Mutating a nanobody against a ribosome-associated protein

The target was a ribosome-associated protein from Pseudomonadota, possibly a single domain of it.

Target sequence: MQEFEVELSNEFIELHNLLKITNVASSGGQGKQIVASGDVQVDGHQELRKACKIRAGQIVQVGESVLIRVVAAAE

Starting nanobody, numbered sequentially along the chain: QVQLQESGGGLEQAGDSLRLSCAASGLAFSRYAMGWFRQAPGKEREFVAYIRARSGSTYYTNSVKGRFTISRDNAKNTVYLQMNSLKPEDTAVYYCARAQQPGVVPLTGTNYYWGQGTQVTVSS

Predicted structure:
């Protein structure tokens, strides 16, 4: 399982972009396709909205292969 | 693209200290997490330490915790690894690493750009 920690620079990141910056998806289009396929969970719940806003403290899982913890930037 | 050049490796005796440096080229150095990995002969490359871009917080693998210190100088685009109380088990090629994306810290050895490596040898 690949694990990532992503430090936000803003209040949130859209789900498909989160998959892109971690190279889970090779492009934004692939990121949207992965979300639409139903493989993505946000905080343990399936998420199908490609532009779902992901905030600090949330955990994103893609199948059994990827875990992403999203954290706030330190002040 | 980013270029990473390690320096400071050498032959040391157990108990000695050594400081590694890594000069990074490329834009926006201060936005990226930096790290050190090492690879001993016949083994896989293993994580040693990282330092976050924004917070400057650090993390170390258990075997070096308390002995090694990672630091960075954003004005010089340089990251350092201070290695104290060296052990023969620390013998390896040490690689400087920069995270490929701002704000992302891979917790495995993927999604980094790598330097050429510098040899550290510790004799008993």
């Amino acid at each position: 399982m690949q694990e990532f920690e992503v430090e936000l620079s803003n209040e949130f990141i859209e789900l498909h972009n989160l998959l892109k910056i971690t190279n889970v998806a090779s492009s934004g289009g692939q990121g949207k396709q992965i979300v639409a396929s139903g493989d993505v969970q946000v905080d343990g719940h399936q998420e199908l909205r490609k532009a779902c806003k992901i905030r600090a403290g949330q955990i994103v899982q893609v199948g059994e292969s990827v875990l992403i913890r999203v954290v706030a930037a330190a002040e | 693209q980013v270029q990473l050049q390690e320096s400071g490796g050498g032959l040391e005796q157990a108990g000695d200290s050594l400081r590694l440096s890594c000069a990074a080229s490329g834009l926006a150095f201060s936005r990226y997490a930096m790290g050190w990995f090492r690879q001993a002969p016949g083994k896989e490359r293993e994580f040693v330490a990282y330092i976050r871009a924004r917070s400057g917080s650090t993390y170390y693998t258990n075997s070096v915790k308390g002995r090694f210190t990672i630091s960075r100088d954003n004005a010089k685009n340089t990251v350092y690894l201070q290695m104290n109380s060296l052990k023969p088990e620390d013998t390896a090629v040490y690689y400087c690493a920069r995270a490929q994306q701002p704000g992302v810290v891979p917790l495995t050895g993927t999604n980094y750009y790598w330097g050429q490596g510098t040899q550290v040898t510790v004799s008993s």

All structures and effects on binding described here were a prediction model's best guesses, and none was measured.

The first variant combined S57N in CDR2 with L107R in CDR3. S57 had no consistent target contact, while L107 lay against the target's E3 and shared a backbone hydrogen bond with it. The pair was far inferior by the score. No reliable complex was predicted, leaving the two mutations' effects unresolved.

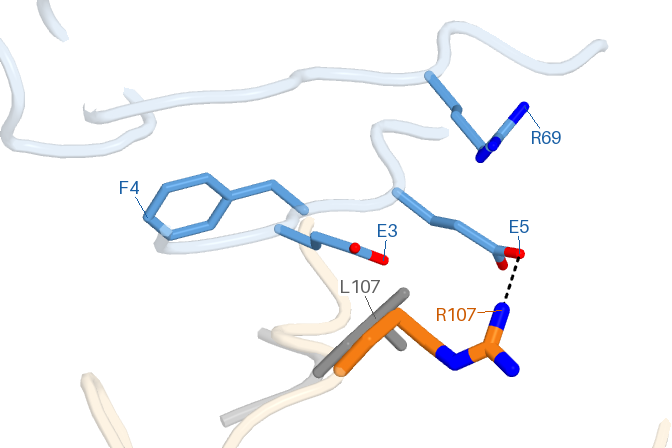
L107R near target E3, F4, E5 and R69, with the old side chain gray, the new one orange and target residues blue. Throughout, dashed lines are the polar contacts of just the one model drawn; a bond that most other predictions lack is treated as absent in the text.

Next, L107R was paired with R54N, at a CDR2 arginine that only grazed the target's E7, S9 and A73. By the score, this was far inferior to the starting sequence and gave no convincing binding mode. Suspicion fell on the shared L107R, though neither variant isolated it.

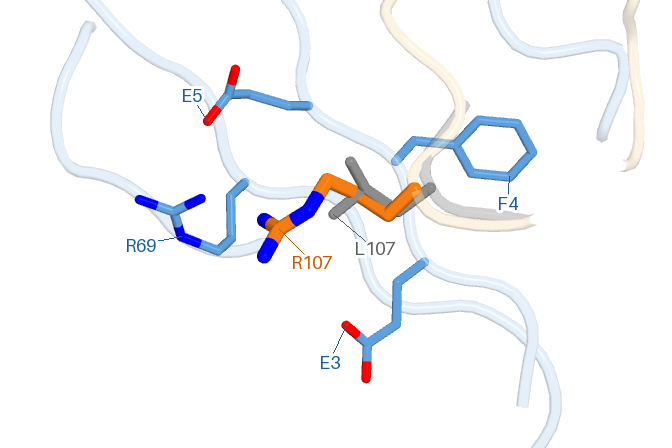
L107R beside target residues E3, F4, E5 and R69.

Q101W and V104A changed two CDR3 residues. Q101 had brushed the target's I21, while V104 nestled against target V6 and I21, between a strand and a helix. The variant was far inferior by the score and could not be placed with confidence. Alanine may have underfilled that hydrophobic patch, or tryptophan may have crowded it.

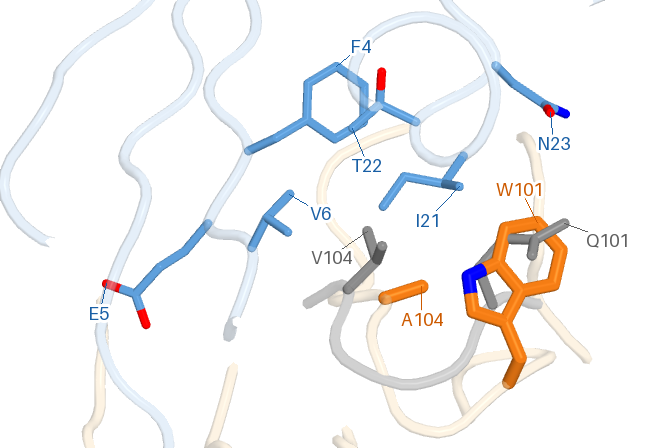
V104A and Q101W near target F4, V6, I21 and N23.

In CDR2, R52G was combined with S57N. R52 had formed a salt bridge with the target's E5, whereas S57 had no regular partner. This variant was far superior by the score and became the parent sequence. N57 hydrogen-bonded to E5, G52 lightly touched target E7, and the binder's A53 and R54 gained hydrogen bonds to E7, although V104 lost contact with target V6. Removing the long arginine plausibly let the loop settle against the target while asparagine took over at E5.

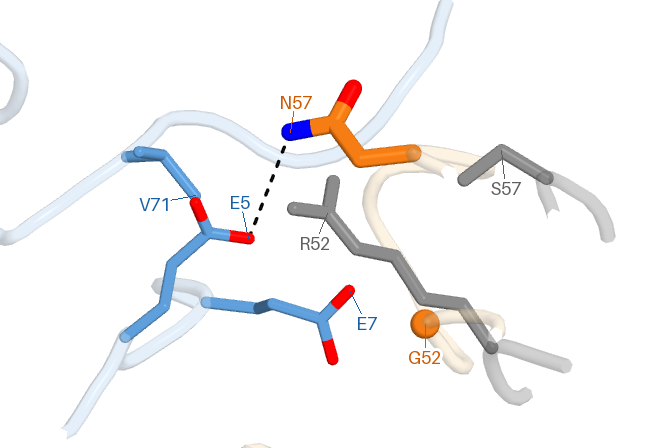
R52G and S57N with target E5, E7 and V71.

Y50A and G103Y came next. Y50 in CDR2 had no lasting target contact, and G103 in CDR3 bonded backbone to backbone with target E7. The result was superior by the score, so both mutations were carried forward. Y103 kept that bond and also rested against E7. Binder V104 regained target V6 and binder T110 bonded to target Q2, while N57 lost its bond to E5. The ring's added packing may have helped, but an indirect effect of Y50A was also possible.

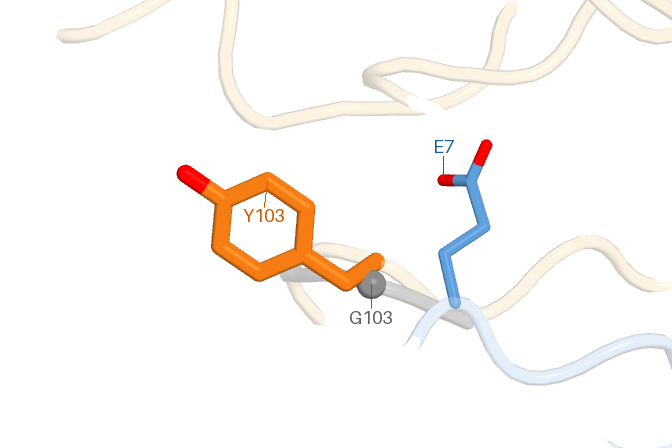
G103Y beside target E7.

Another variant carried A53R and T110H. The backbone of A53 had hydrogen-bonded to target E7, and T110 to target Q2. It proved far inferior to the parent sequence by the score. R53 preserved its backbone bond, but H110 merely leaned on Q2, and the binder's R54 lost contacts with target E7 and S9. Either the missing Q2 bond or the rearranged CDR2 could have been responsible.

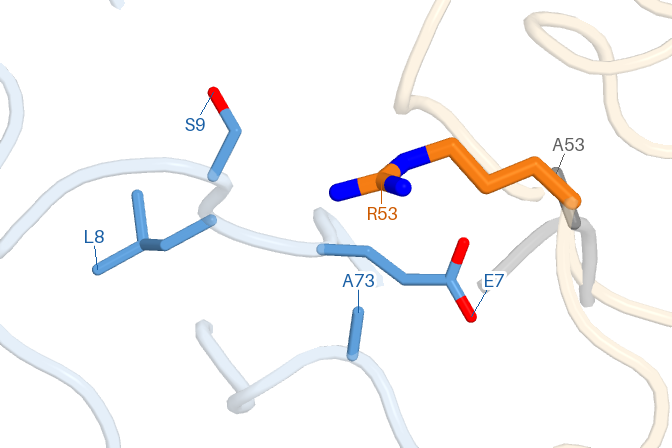
A53R near target E7, L8, S9 and A73.

Y103N and P106L replaced the tyrosine lying on target E7 and the proline lying on target F4. By the score the variant was far inferior, and its docking was uncertain. Losing both rings may have cost packing as well as the loop rigidity that proline provides.

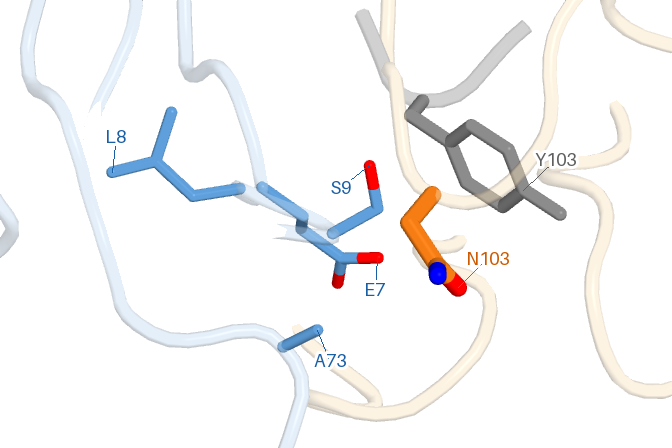
Y103N with target E7, L8, S9 and A73.

L107R was then tested alone, replacing the leucine against target E3. It was inferior by the score. Arginine retained the E3 contacts and added a salt bridge to target E5, but it also approached the target's R69. Repulsion between the two positive charges may have outweighed the new bridge.

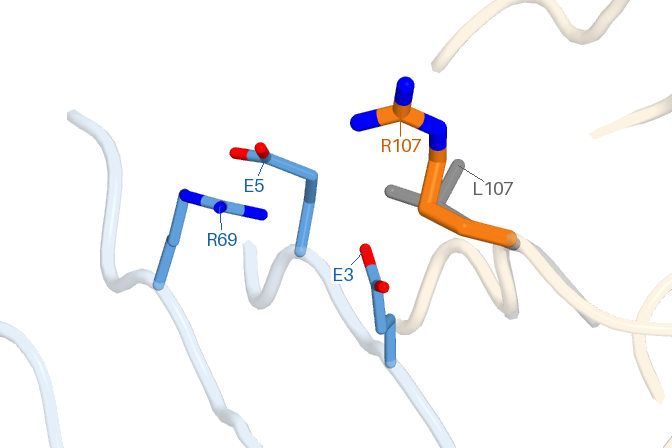
L107R among target E3, E5 and R69.

Y103D exchanged the ring resting on target E7 for a short acidic side chain. The score marked it as inferior. The backbone bond survived, but positions 103 and 54 no longer packed against E7, and V104 lost target V6. Reduced packing was a likely cause, perhaps compounded by placing an acid near a glutamate.

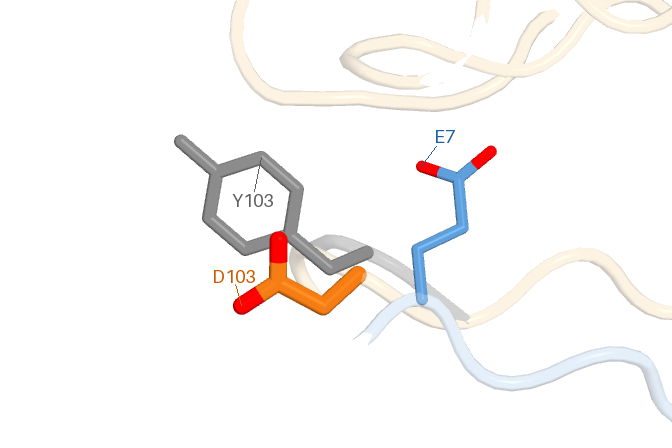
Y103D next to target E7.

V104Y altered the valine that sat against the target's F4, V6 and I21. This single mutation was far inferior by the score, with no dependable complex. The hydrophobic patch probably had too little room for tyrosine.

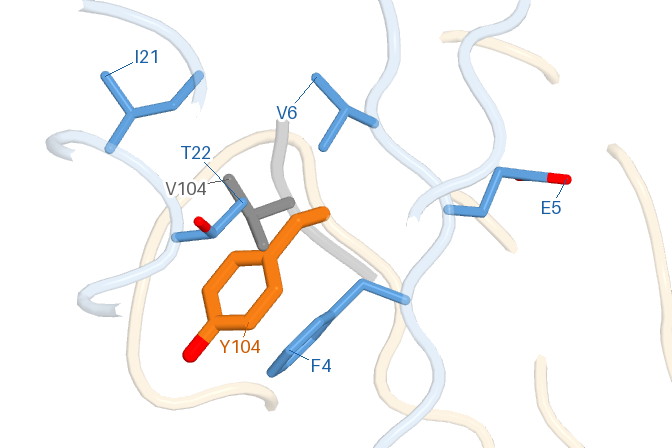
V104Y near target F4, V6, I21 and T22.

P106F put phenylalanine in place of the proline touching target F4. By the score, it was far inferior. The model could not settle on a binding mode, suggesting that proline's compact shape or backbone constraint mattered more than a possible aromatic pairing.

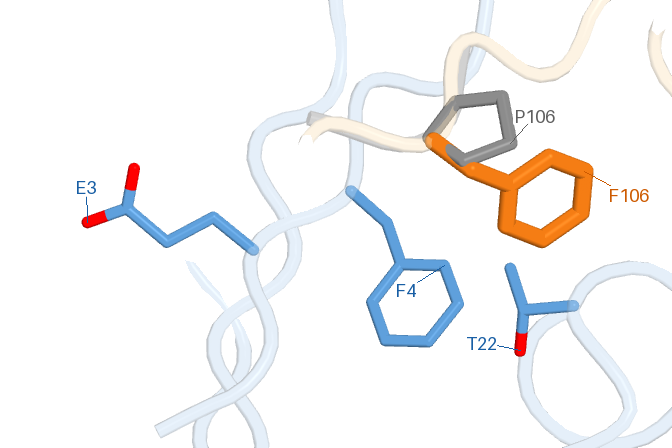
P106F with target E3, F4 and T22.

Q101F changed a glutamine that only skimmed target I21 and N23. The variant came out far inferior by the score. F101 packed against N23, and the contacts offered no clear explanation for the drop.

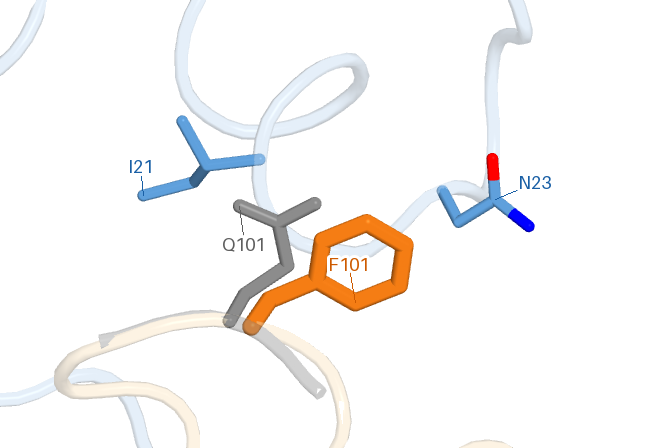
Q101F beside target I21 and N23.

Y103R and T110N together changed the tyrosine on target E7 and the threonine bonded to target Q2. They were inferior by the score. Both positions kept their hydrogen bonds, and R103 added one to target S9, but packing on E7 and V6 diminished. As with Y103D, a polar side chain seemed a poor substitute for the ring, though T110N could have contributed.

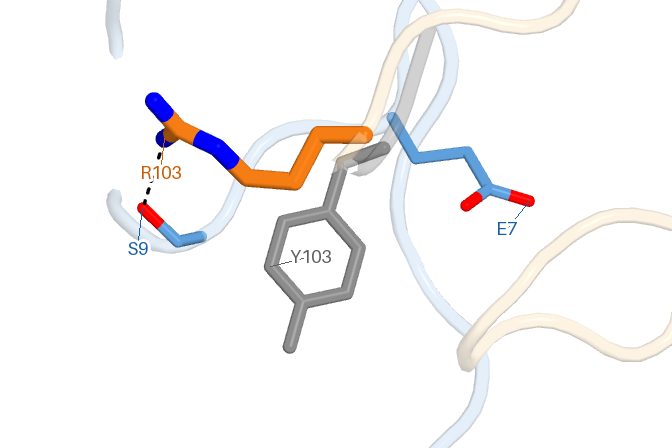
Y103R near target E7 and S9.

Y59T shortened a CDR2 tyrosine that both touched and hydrogen-bonded to target E5. The variant was superior by the score and became the new parent sequence. T59 had no persistent target contact, but the binder's N57 recovered its hydrogen bond to E5. The smaller residue may have given N57 better access to that glutamate.

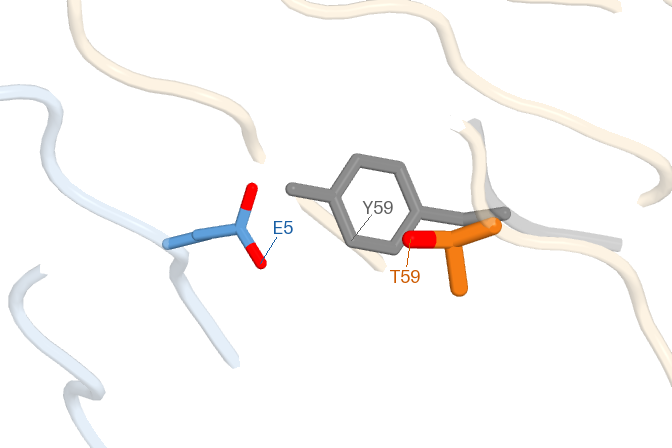
Y59T with target E5.

G52R and L107F restored arginine where glycine had grazed target E7 and enlarged the leucine on target E3. Against the new parent sequence, this was far inferior by the score. R52 remade its salt bridge with target E5, and F107 spread across E3, F4 and E5. However, binder R54, S55 and N57 lost contacts with target A74, E7 and E5, respectively. Arginine may have displaced its CDR2 neighbors, although L107F could not be cleared of blame.

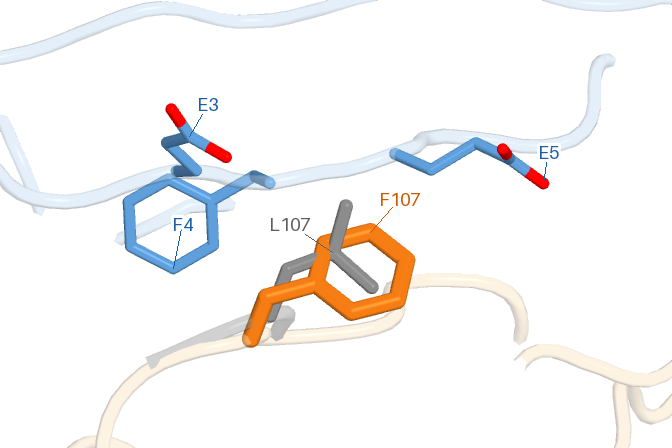
L107F alongside target E3, F4 and E5.

G52Y was paired with P106T, replacing the glycine near target E7 and the proline on target F4. The score placed this variant as far inferior, and no trustworthy arrangement emerged. Crowding at 52 and loss of the proline were both plausible causes, in line with earlier variants.

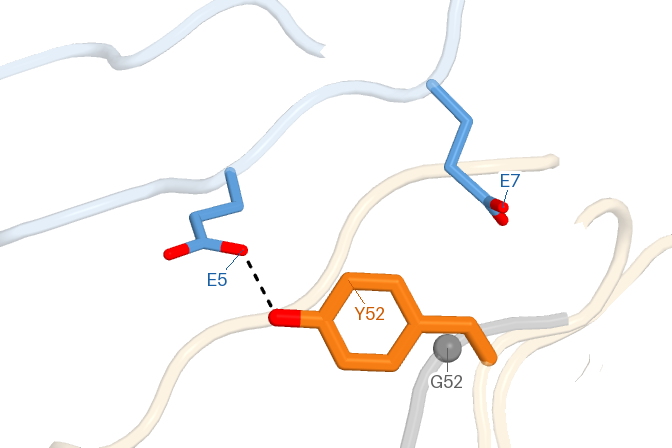
G52Y near target E5 and E7.

S55P and V104F changed a serine that held target E7 through backbone and side-chain hydrogen bonds, and the valine on target F4, V6 and I21. The combination was far inferior by the score and lacked a reliable placement. Proline cannot donate serine's hydrogen bonds, and phenylalanine may have been too bulky at 104, as tyrosine seemed to be.

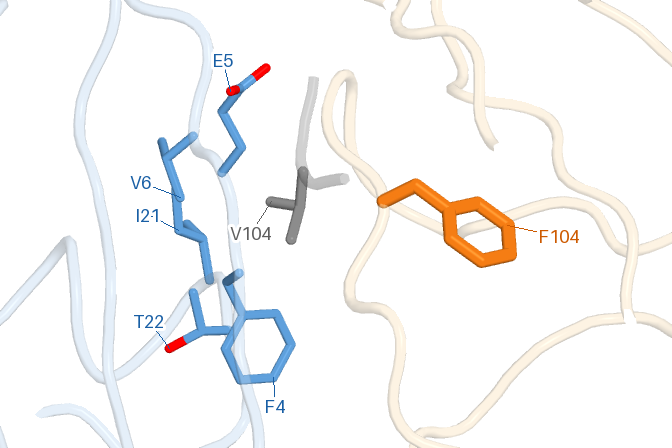
V104F, with the variant overlaid on the earlier design's pose, near target F4, V6, I21 and T22.

The best design overall was the Y59T variant, which carried Y50A, R52G, S57N, Y59T and G103Y. It was far superior to the start by the score, and its interface was predicted with confidence.

Final sequence: QVQLQESGGGLEQAGDSLRLSCAASGLAFSRYAMGWFRQAPGKEREFVAAIGARSGNTTYTNSVKGRFTISRDNAKNTVYLQMNSLKPEDTAVYYCARAQQPYVVPLTGTNYYWGQGTQVTVSS

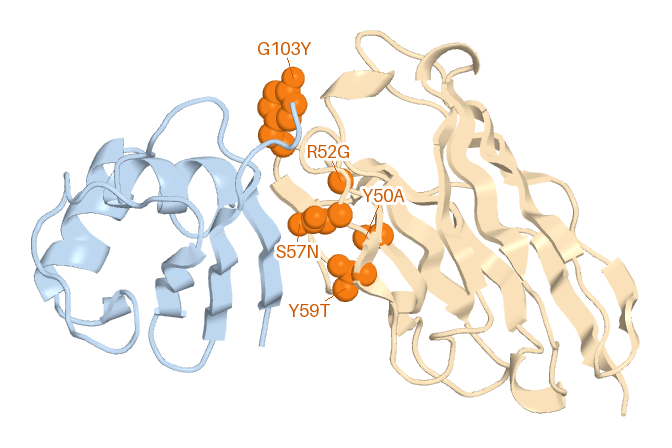
The final complex, with the target pale blue, the binder pale orange and side chains that differ from the start as orange spheres.

For this target, the predictions favored a CDR3 running along the N-terminal strand, with binder residues 103, 105 and 107 bonded backbone to backbone with target E7, E5 and E3. The preferred side chains were tyrosine at 103 over E7, a compact valine at 104 against F4, V6 and I21, proline at 106 on F4, and an uncharged leucine at 107. Polar T110 and N111 added hydrogen bonds to target Q2 and T22. In CDR2, the predictions favored small residues at 52 and 59, residues 53 to 55 hydrogen-bonded around target E7, and asparagine at 57 reaching E5.

They disfavored aromatic residues at 101 and 104, replacing P106 or Y103, and a positive charge at 107 near the target's R69. Salt bridges to E5 did not ensure better predicted binding, which appeared to depend more on a close fit of both loops.